Side-chain edits to a minibinder against an Actinomycetes winged helix protein

The surface this binder covers is a mostly helical patch on a winged helix DNA-binding domain-containing protein from Actinomycetes. Small side chains and a few hydrophobic ones lie among lysines, arginines and aspartates, with neighbouring loops completing the site. All structures and binding outcomes here are computational predictions, and none comes from an assay.

Target sequence: MDDADINPIIHQLMNFRVCGLLRRVDQAQFSALRDTLQVSDATLSKHIKSLIRVGYVSASKVANKERADSRRIMWLTLTPAGRKAFDSHIRALRQIADQWS

Starting binder, 84 residues: SEEELVRVRKSSGKIVERTPEQRDKAWDFLDKAIEKLKGSSDDPDGIYELYNKSDDERTPEEQEKLLKFFEKIEEEFEKKLEEN

Backbone model:
């Protein structure tokens, strides 16, 4: 049996940390994730876009419909596909660790 | 109640406060800067390729180049904010 479940996107350390944090909650604000991970907005945004592109994360911005001073809160969620991919990735890492026994 | 300003962490590590609109514009500004590199002869450091590479596949030197590019674009954006 090979390592077919290793997910190259989630294996990137920052993506792994993002998915791991999101796996523990229903949703999180971008700023909360950024502050927990201690990274710049540009760096986190790059990783979030990558995860959205592959369907593992969804983002929702709350736009004020008619208010002049629109507030936009970016909410991030691990999708069902993201949860499956993250859980599968963890299992693959465990299998690799067991290859020496 | 929410404040009009949100905290943004720049690639230099500095924290600045911006309106949500300014934050969104900064993201768009960086995105457009990256997209302009696609197929461009103006990318001698190969930033477009580095940006799209897995973090694990970048050497420390390549990561530093990417971070310096982010800092440059963020500085350009800050200048535009001050001019308006």
């Amino acid at each position: 049996m090979d390592d077919a479940d290793i997910n190259p996107i989630i294996h990137q350390l920052m993506n792994f940390r993002v998915c791991g944090l999101l796996r523990r909650v229903d949703q999180a604000q971008f700023s909360a994730l950024r502050d927990t991970l201690q990274v710049s907005d540009a760096t986190l945004s790059k990783h979030i876009k990558s995860l959205i592109r592959v369907g593992y994360v969804s983002a929702s911005k709350v736009a004020n419909k008619e208010r002049a001073d629109s507030r936009r809160i970016m909410w991030l969620t691990l999708t069902p596909a993201g949860r499956k991919a993250f859980d599968s990735h963890i299992r693959a890492l465990r299998q690799i660790a067991d290859q020496w026994s | 109640s929410e404040e009009e300003l949100v905290r943004v962490r720049k690639s230099s590590g500095k924290i600045v406060e911006r309106t949500p609109e300014q934050r969104d514009k900064a993201w768009d500004f960086l995105d457009k800067a990256i997209e302009k590199l696609k197929g461009s002869s103006d990318d001698p450091d190969g930033i477009y390729e580095l940006y799209n590479k897995s973090d694990d596949e970048r050497t420390p030197e390549e990561q530093e180049k990417l971070l310096k590019f982010f800092e440059k674009i963020e500085e350009e954006f800050e200048k535009k904010l001050e001019e308006n």

At the start, the binder's first strand pairs its backbone at Arg9 with target Asp41. In the first helix, Trp27 lies against target Phe30 and Met74, while Asp24 and Asp31 form salt bridges. Binder Leu30 and Phe70 cover target Ala42, and a binder loop brings Asp55 and Arg58 near target Lys46. Each variant is made from, and compared with, the best design so far, called the working design.

The first variant carries S11T and L67F, and the predicted verdict is an improved binder. Binder position 11, in a loop, only grazes target Ser40 and Ala42 as either serine or threonine. In the third helix, Leu67 has no steady target contact, whereas the larger Phe67 just reaches target Thr43. Elsewhere, binder Asp31 settles against target Lys49, binder Arg9 comes near the like charge of target Arg34, and binder Ser54 loses a hydrogen bond to target Gln12. These mixed changes do not clearly explain the gain. Both edits are carried forward.

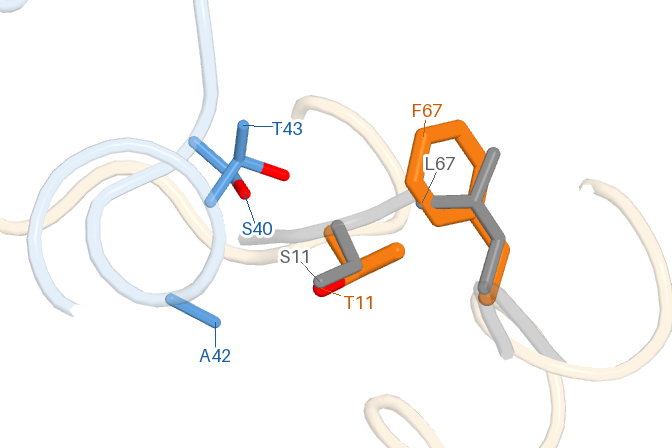
S11T and L67F beside target Ser40, Ala42 and Thr43, with old side chains gray, new ones orange and target residues blue. Only one of the repeated predictions is pictured each time, with dashes for its possible hydrogen bonds; the text follows the consensus of the predictions, so the two can differ.

The A26F and K79E variant is predicted to form a tighter complex with the target than the working design does. Ala26, in the binder's first helix, makes no lasting contact, but Phe26 rests on target Ala42. Position 79, in the third helix, has no steady contact with either charge. Burying the alanine's methyl group under a ring is the likelier explanation, although the edits are not tested apart. Both are kept.

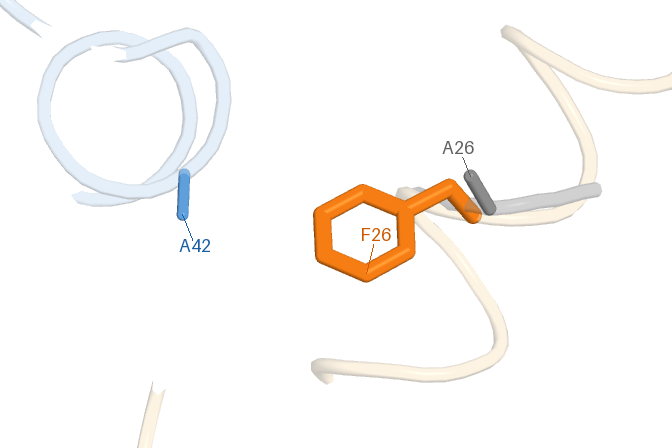
A26F shown with target Ala42.

Under L30F, the modelled interface becomes weaker. This first-helix position contacts target Ala42 as either residue, but with Phe30 present, binder Phe26 leaves that alanine and binder Glu4 no longer lies against target Arg72. A second ring one helical turn from Phe26 probably crowds a spot that leucine can share. Leu30 stays.

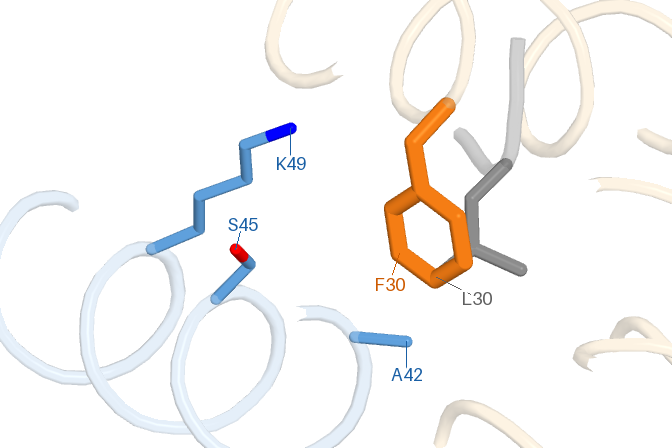
L30F with target Ala42, Ser45 and Lys49.

It would seem that L30K with D56E leaves predicted affinity far lower. In the working design, Leu30 covers target Ala42, and loop residue Asp56 brushes target His11, Gln12 and Leu13. The variant cannot be placed reliably on the target, so its contacts are unknown. A charged lysine in a nonpolar contact is a plausible cause, though the longer acid at position 56 may contribute. Neither edit is kept.

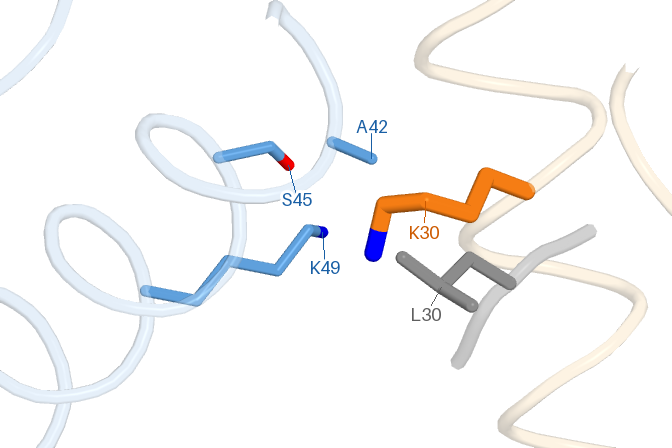
L30K with target Ala42, Ser45 and Lys49.

Computed binding by the R23K and D55N variant trails far behind that of the working design. Binder Arg23, in the first helix, hydrogen bonds to the backbone of target Arg71 and Arg72, despite lying near target Lys61. Binder Asp55 forms a salt bridge with target Lys46 and a hydrogen bond with target His47. No dependable bound structure emerges for the variant. Lysine offers fewer hydrogen bond donors than arginine, and asparagine lacks aspartate's charge, so either edit could be responsible. Both are dropped.

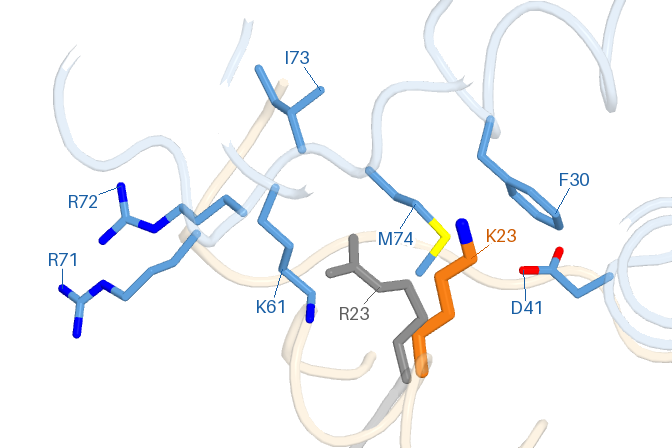
R23K, laid onto the working design's pose, with target residues including Lys61, Arg71 and Arg72.

As a variant of the working design, K10L is expected to be about equally effective. This strand position only skims target Ser40 as lysine or leucine, which may be why its chemistry matters little. Binder Glu4 loses its packing against target Arg72, and binder Arg23 its hydrogen bond to the backbone of target Arg71, without evident cost. Lys10 is retained.

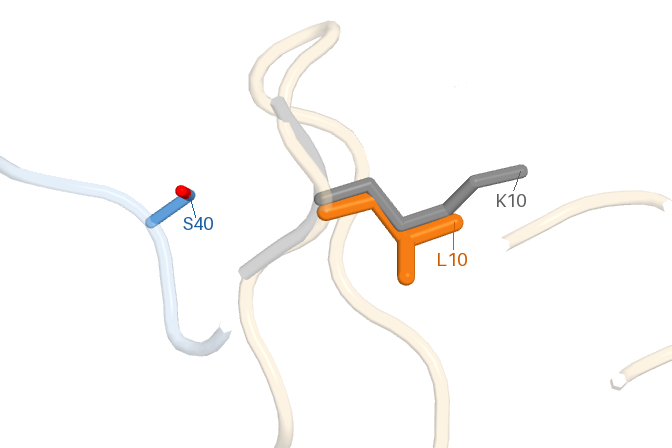
K10L beside target Ser40.

For the E4K and D56Y variant, the predicted verdict is an impaired binder. Glu4, in the binder's opening loop, lies along target Arg72 and forms a salt bridge with it. Lys4 still lies there but sets positive charge against positive charge. At binder position 56, tyrosine keeps only a glancing contact with target His11, giving up those with Gln12 and Leu13. Repulsion is the more obvious explanation, but the loop edit may share the blame. Neither edit goes forward.

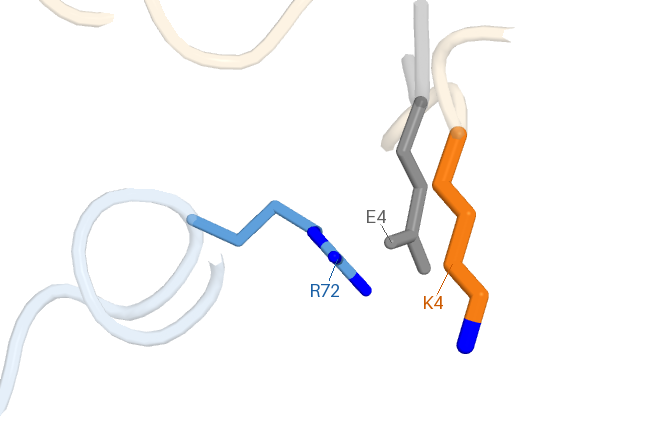
E4K beside target Arg72.

With R9H and D55V, the complex is predicted to hold together far less tightly. Besides its backbone pairing with target Asp41, binder Arg9 forms a salt bridge with target Asp35, hydrogen bonds to the backbone of Val39 and lies against Ser40. Histidine is shorter and mostly neutral, so it is unlikely to replace the side-chain contacts. Valine at binder position 55 can offer no polar partner to target Lys46 or His47. The variant's placement is uncertain, and both edits are discarded.

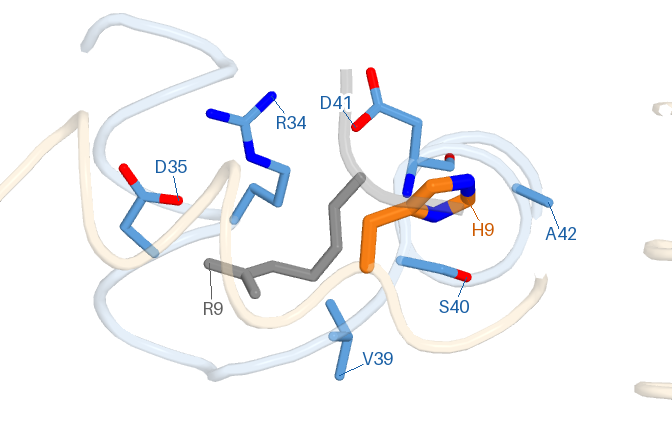
R9H, overlaid on the working design's pose, with target Arg34, Asp35 and Val39 through Ala42.

Under R9Q and F26D, the interface is expected to become much weaker. Glutamine removes the charge that binder Arg9 presents to target Asp35. Aspartate replaces the ring covering target Ala42 with a short, charged group that is costly to bury. Either could account for the loss, though the variant yields no trustworthy complex in which to check. The working design is unchanged.

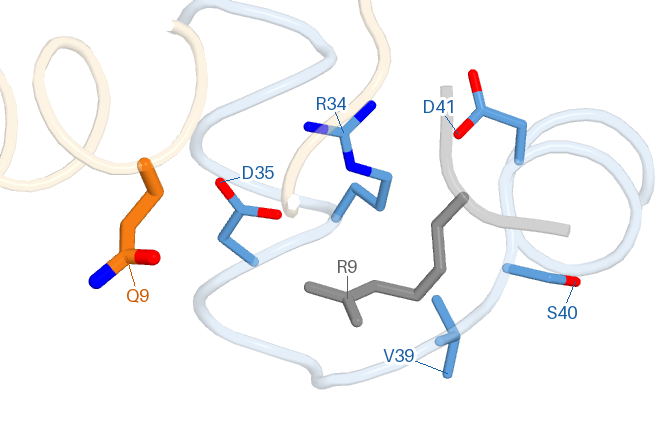
R9Q, overlaid on the working design's pose, with target Arg34, Asp35, Val39, Ser40 and Asp41.

T11S with D55S appears to leave computed affinity far lower, and the bound arrangement is unresolved. T11S merely restores the starting residue at a position that hardly meets target Ser40 and Ala42. Suspicion therefore falls mainly on D55S, since a short, neutral serine cannot reproduce the salt bridge to target Lys46 and may not reach target His47. Thr11 and Asp55 remain.

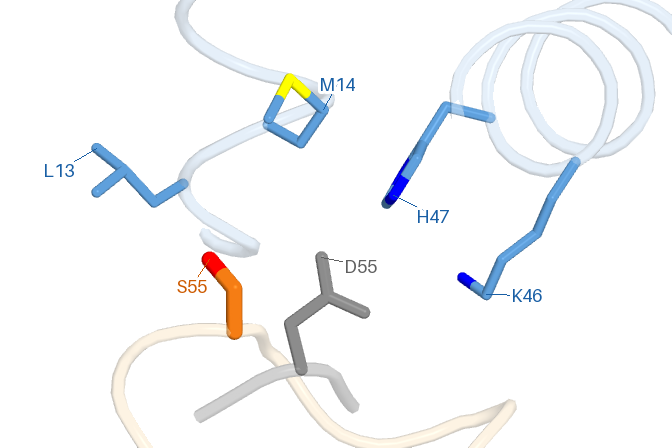
D55S with target Leu13, Met14, Lys46 and His47.

Predicted binding by the R58L variant surpasses that of the working design. Arg58, in the binder loop, holds a positive charge close to target Lys46, whereas the neutral Leu58 makes only slight contact there. Around it, the backbone of binder Lys53 gains a hydrogen bond to target Lys46, binder Leu66 packs against that lysine, and binder Asp55 closes on target His47. Farther off, binder Arg9 no longer lies near target Arg34, and binder Arg23 loses its bond to the backbone of target Arg71. Since leucine itself adds little contact, the benefit probably comes from relieving repulsion and letting its neighbours settle. R58L joins the working design.

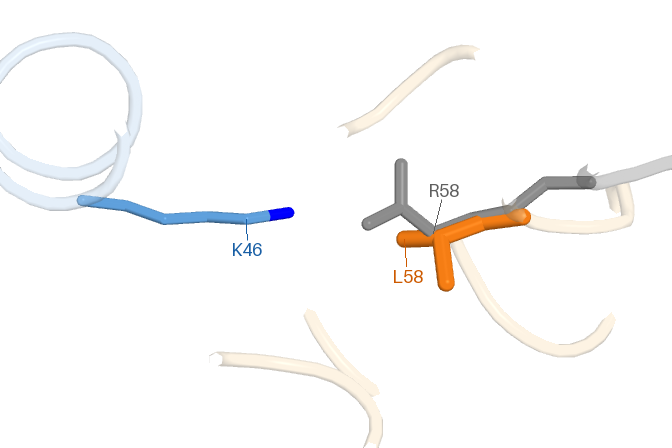
R58L beside target Lys46.

The variant combining E57P and F70L is modelled as a much weaker binder. Binder Glu57, in the loop, touches and hydrogen bonds to target Gln12, while Phe70, in the third helix, lies against target Ala42 and Lys46. Proline removes the polar side chain and restricts the backbone, and leucine offers less surface than a ring. With no reliable placement of the variant, both remain possible causes, and neither edit is adopted.

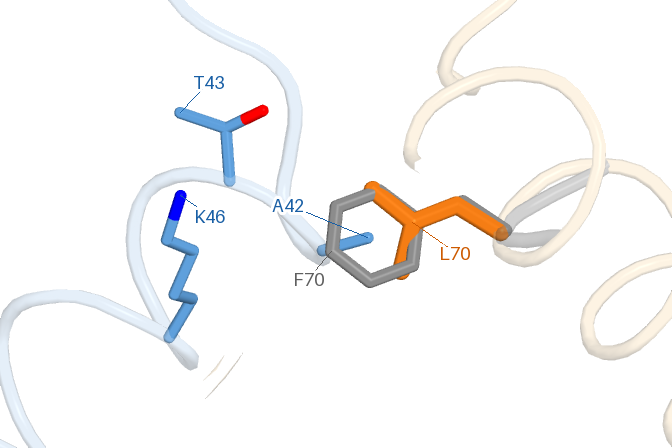
F70L, laid onto the working design's pose, with target Ala42, Thr43 and Lys46.

For the E3D and W27F variant, the computed verdict is an improved binder. Position 3, in the opening loop, has no steady contact before or after. Binder Trp27 spreads across target Phe30, Ser45, Ile48, Lys49, Ile52 and Met74. Phe27 keeps the packing against Phe30, Ser45 and Met74, adds target Asp41 and gives up the rest, while its backbone still hydrogen bonds to Lys49. The smaller ring may seat better even though it touches less, but a contribution from E3D cannot be excluded. Both edits are carried forward.

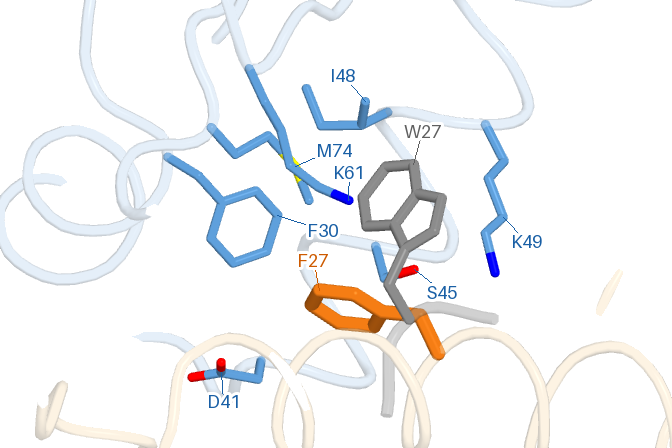
W27F with target residues including Phe30, Asp41, Ser45 and Met74.

The complex between the target and the E57A and E74L variant is predicted to be far looser, with no well-defined geometry. Alanine has no polar side chain to maintain the hydrogen bond from binder Glu57 to target Gln12. Binder Glu74, in the third helix, scarcely reaches target Ala42, so its contacts explain little. Removing two acids may also reduce attraction to this lysine- and arginine-rich site. Both glutamates stay.

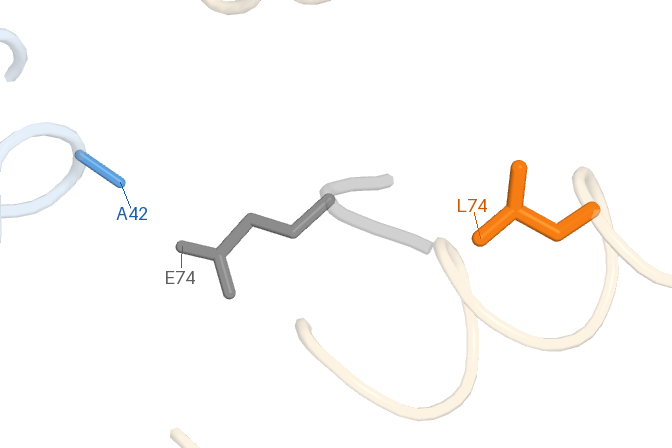
E74L, overlaid on the working design's pose, beside target Ala42.

Under E4S and D56L, the computed interface becomes far weaker. Serine gives up the salt bridge from binder Glu4 to target Arg72. In the current working design, Asp56 lies against target Gln12 and Leu13 and hydrogen bonds to the Leu13 backbone, a bond that a leucine side chain cannot make. Both losses could matter, though the variant's own contacts cannot be determined. The edits are set aside.

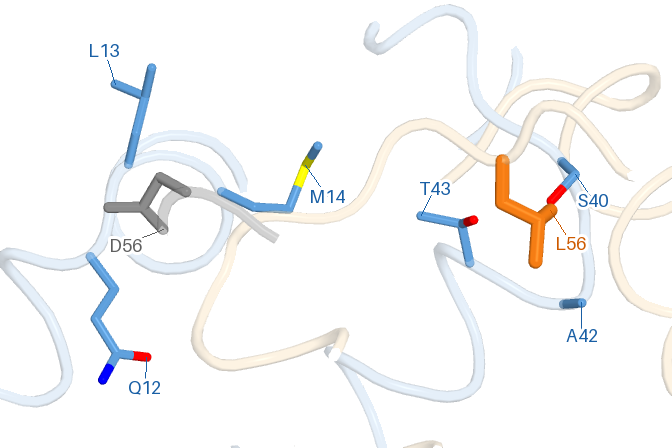
D56L, laid onto the working design's pose, with target residues including Gln12, Leu13 and Met14.

It would seem that D56I with E74S leaves modelled affinity much lower. Isoleucine likewise cannot replace the bond from binder Asp56 to the backbone of target Leu13, and its branching may distort the loop. Serine at binder position 74 changes only a marginal contact with target Ala42, but it removes a charge and favors helix less than glutamate does. No credible complex is available to separate these possibilities, and neither edit is kept.

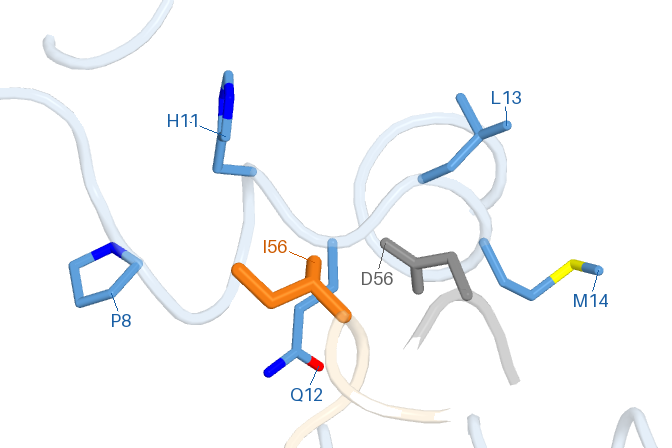
D56I, overlaid on the working design's pose, with target Pro8 and His11 through Met14.

Expected binding by the R7E and F70G variant falls far short of the working design's. Binder Arg7, on the strand, hydrogen bonds through its backbone to target Arg34 and forms a salt bridge with target Asp35, which glutamate would tend to repel. Glycine at binder position 70 strips a ring from target Ala42 and may loosen the third helix. The variant has no convincing position on the target, so these remain inferences. Both edits are dropped.

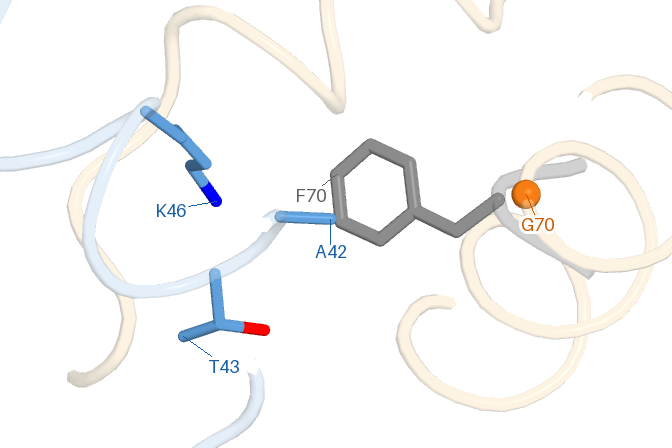
F70G, laid onto the working design's pose, with target Ala42, Thr43 and Lys46.

As a variant of the working design, V8L with D55A is predicted to be a far weaker binder, and how it would sit is unclear. Binder Val8 rests against target Asp41, and leucine is both larger and less suited to a strand. Alanine removes the carboxylate with which binder Asp55 engages target Lys46 and His47. Every variant that replaces Asp55 fares far worse, which points to that residue, although each carries another edit. Neither edit is retained.

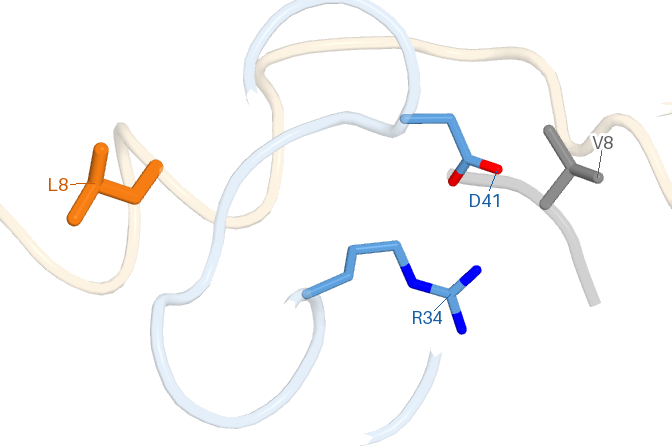
V8L with target Arg34 and Asp41.

The best design overall is the one produced by the E3D and W27F variant. It carries E3D, S11T, A26F, W27F, R58L, L67F and K79E, has a confidently modelled interface, and is predicted to bind far better than the starting design.

Final binder sequence: SEDELVRVRKTSGKIVERTPEQRDKFFDFLDKAIEKLKGSSDDPDGIYELYNKSDDELTPEEQEKLFKFFEKIEEEFEEKLEEN

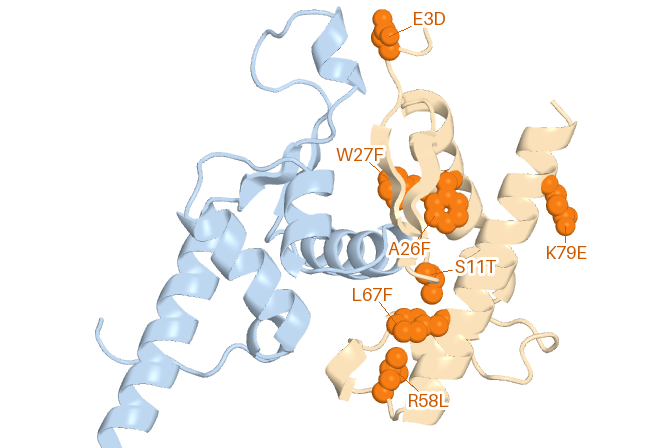
The whole final complex, with the target pale blue, the binder pale orange and side chains that differ from the start as orange spheres.

Against this target, the predictions favor closely fitted nonpolar contacts surrounded by matched charges. Binder Phe26, Leu30 and Phe70 together cover target Ala42, and Phe27 sits against target Phe30, Asp41, Ser45 and Met74. More bulk is not always useful: leucine is preferred to phenylalanine at position 30, and the variant with phenylalanine at 27 outperforms its tryptophan parent. On the binder's strand, the favored residues are Arg7 facing target Asp35, with Val8 and the Arg9 backbone against target Asp41. Binder Arg23 bonds to the backbone of target Arg72, and acids at binder positions 4, 24 and 31 meet target Arg72, Lys61 and Lys49 respectively, though the last two are never varied.

In the binder loop, the predictions favor Asp55 for target Lys46 and His47, Asp56 and Glu57 for target Leu13 and Gln12, and neutral leucine over arginine at 58. They argue against placing positive charge beside target Lys46 or Arg72, putting charge at binder positions 26 or 30, shrinking Phe70, and replacing the contacting arginines, the loop acids or Glu74. Most of these cautions rest on paired edits. The preferences for Leu30 and Leu58 come from single edits and are the most directly supported.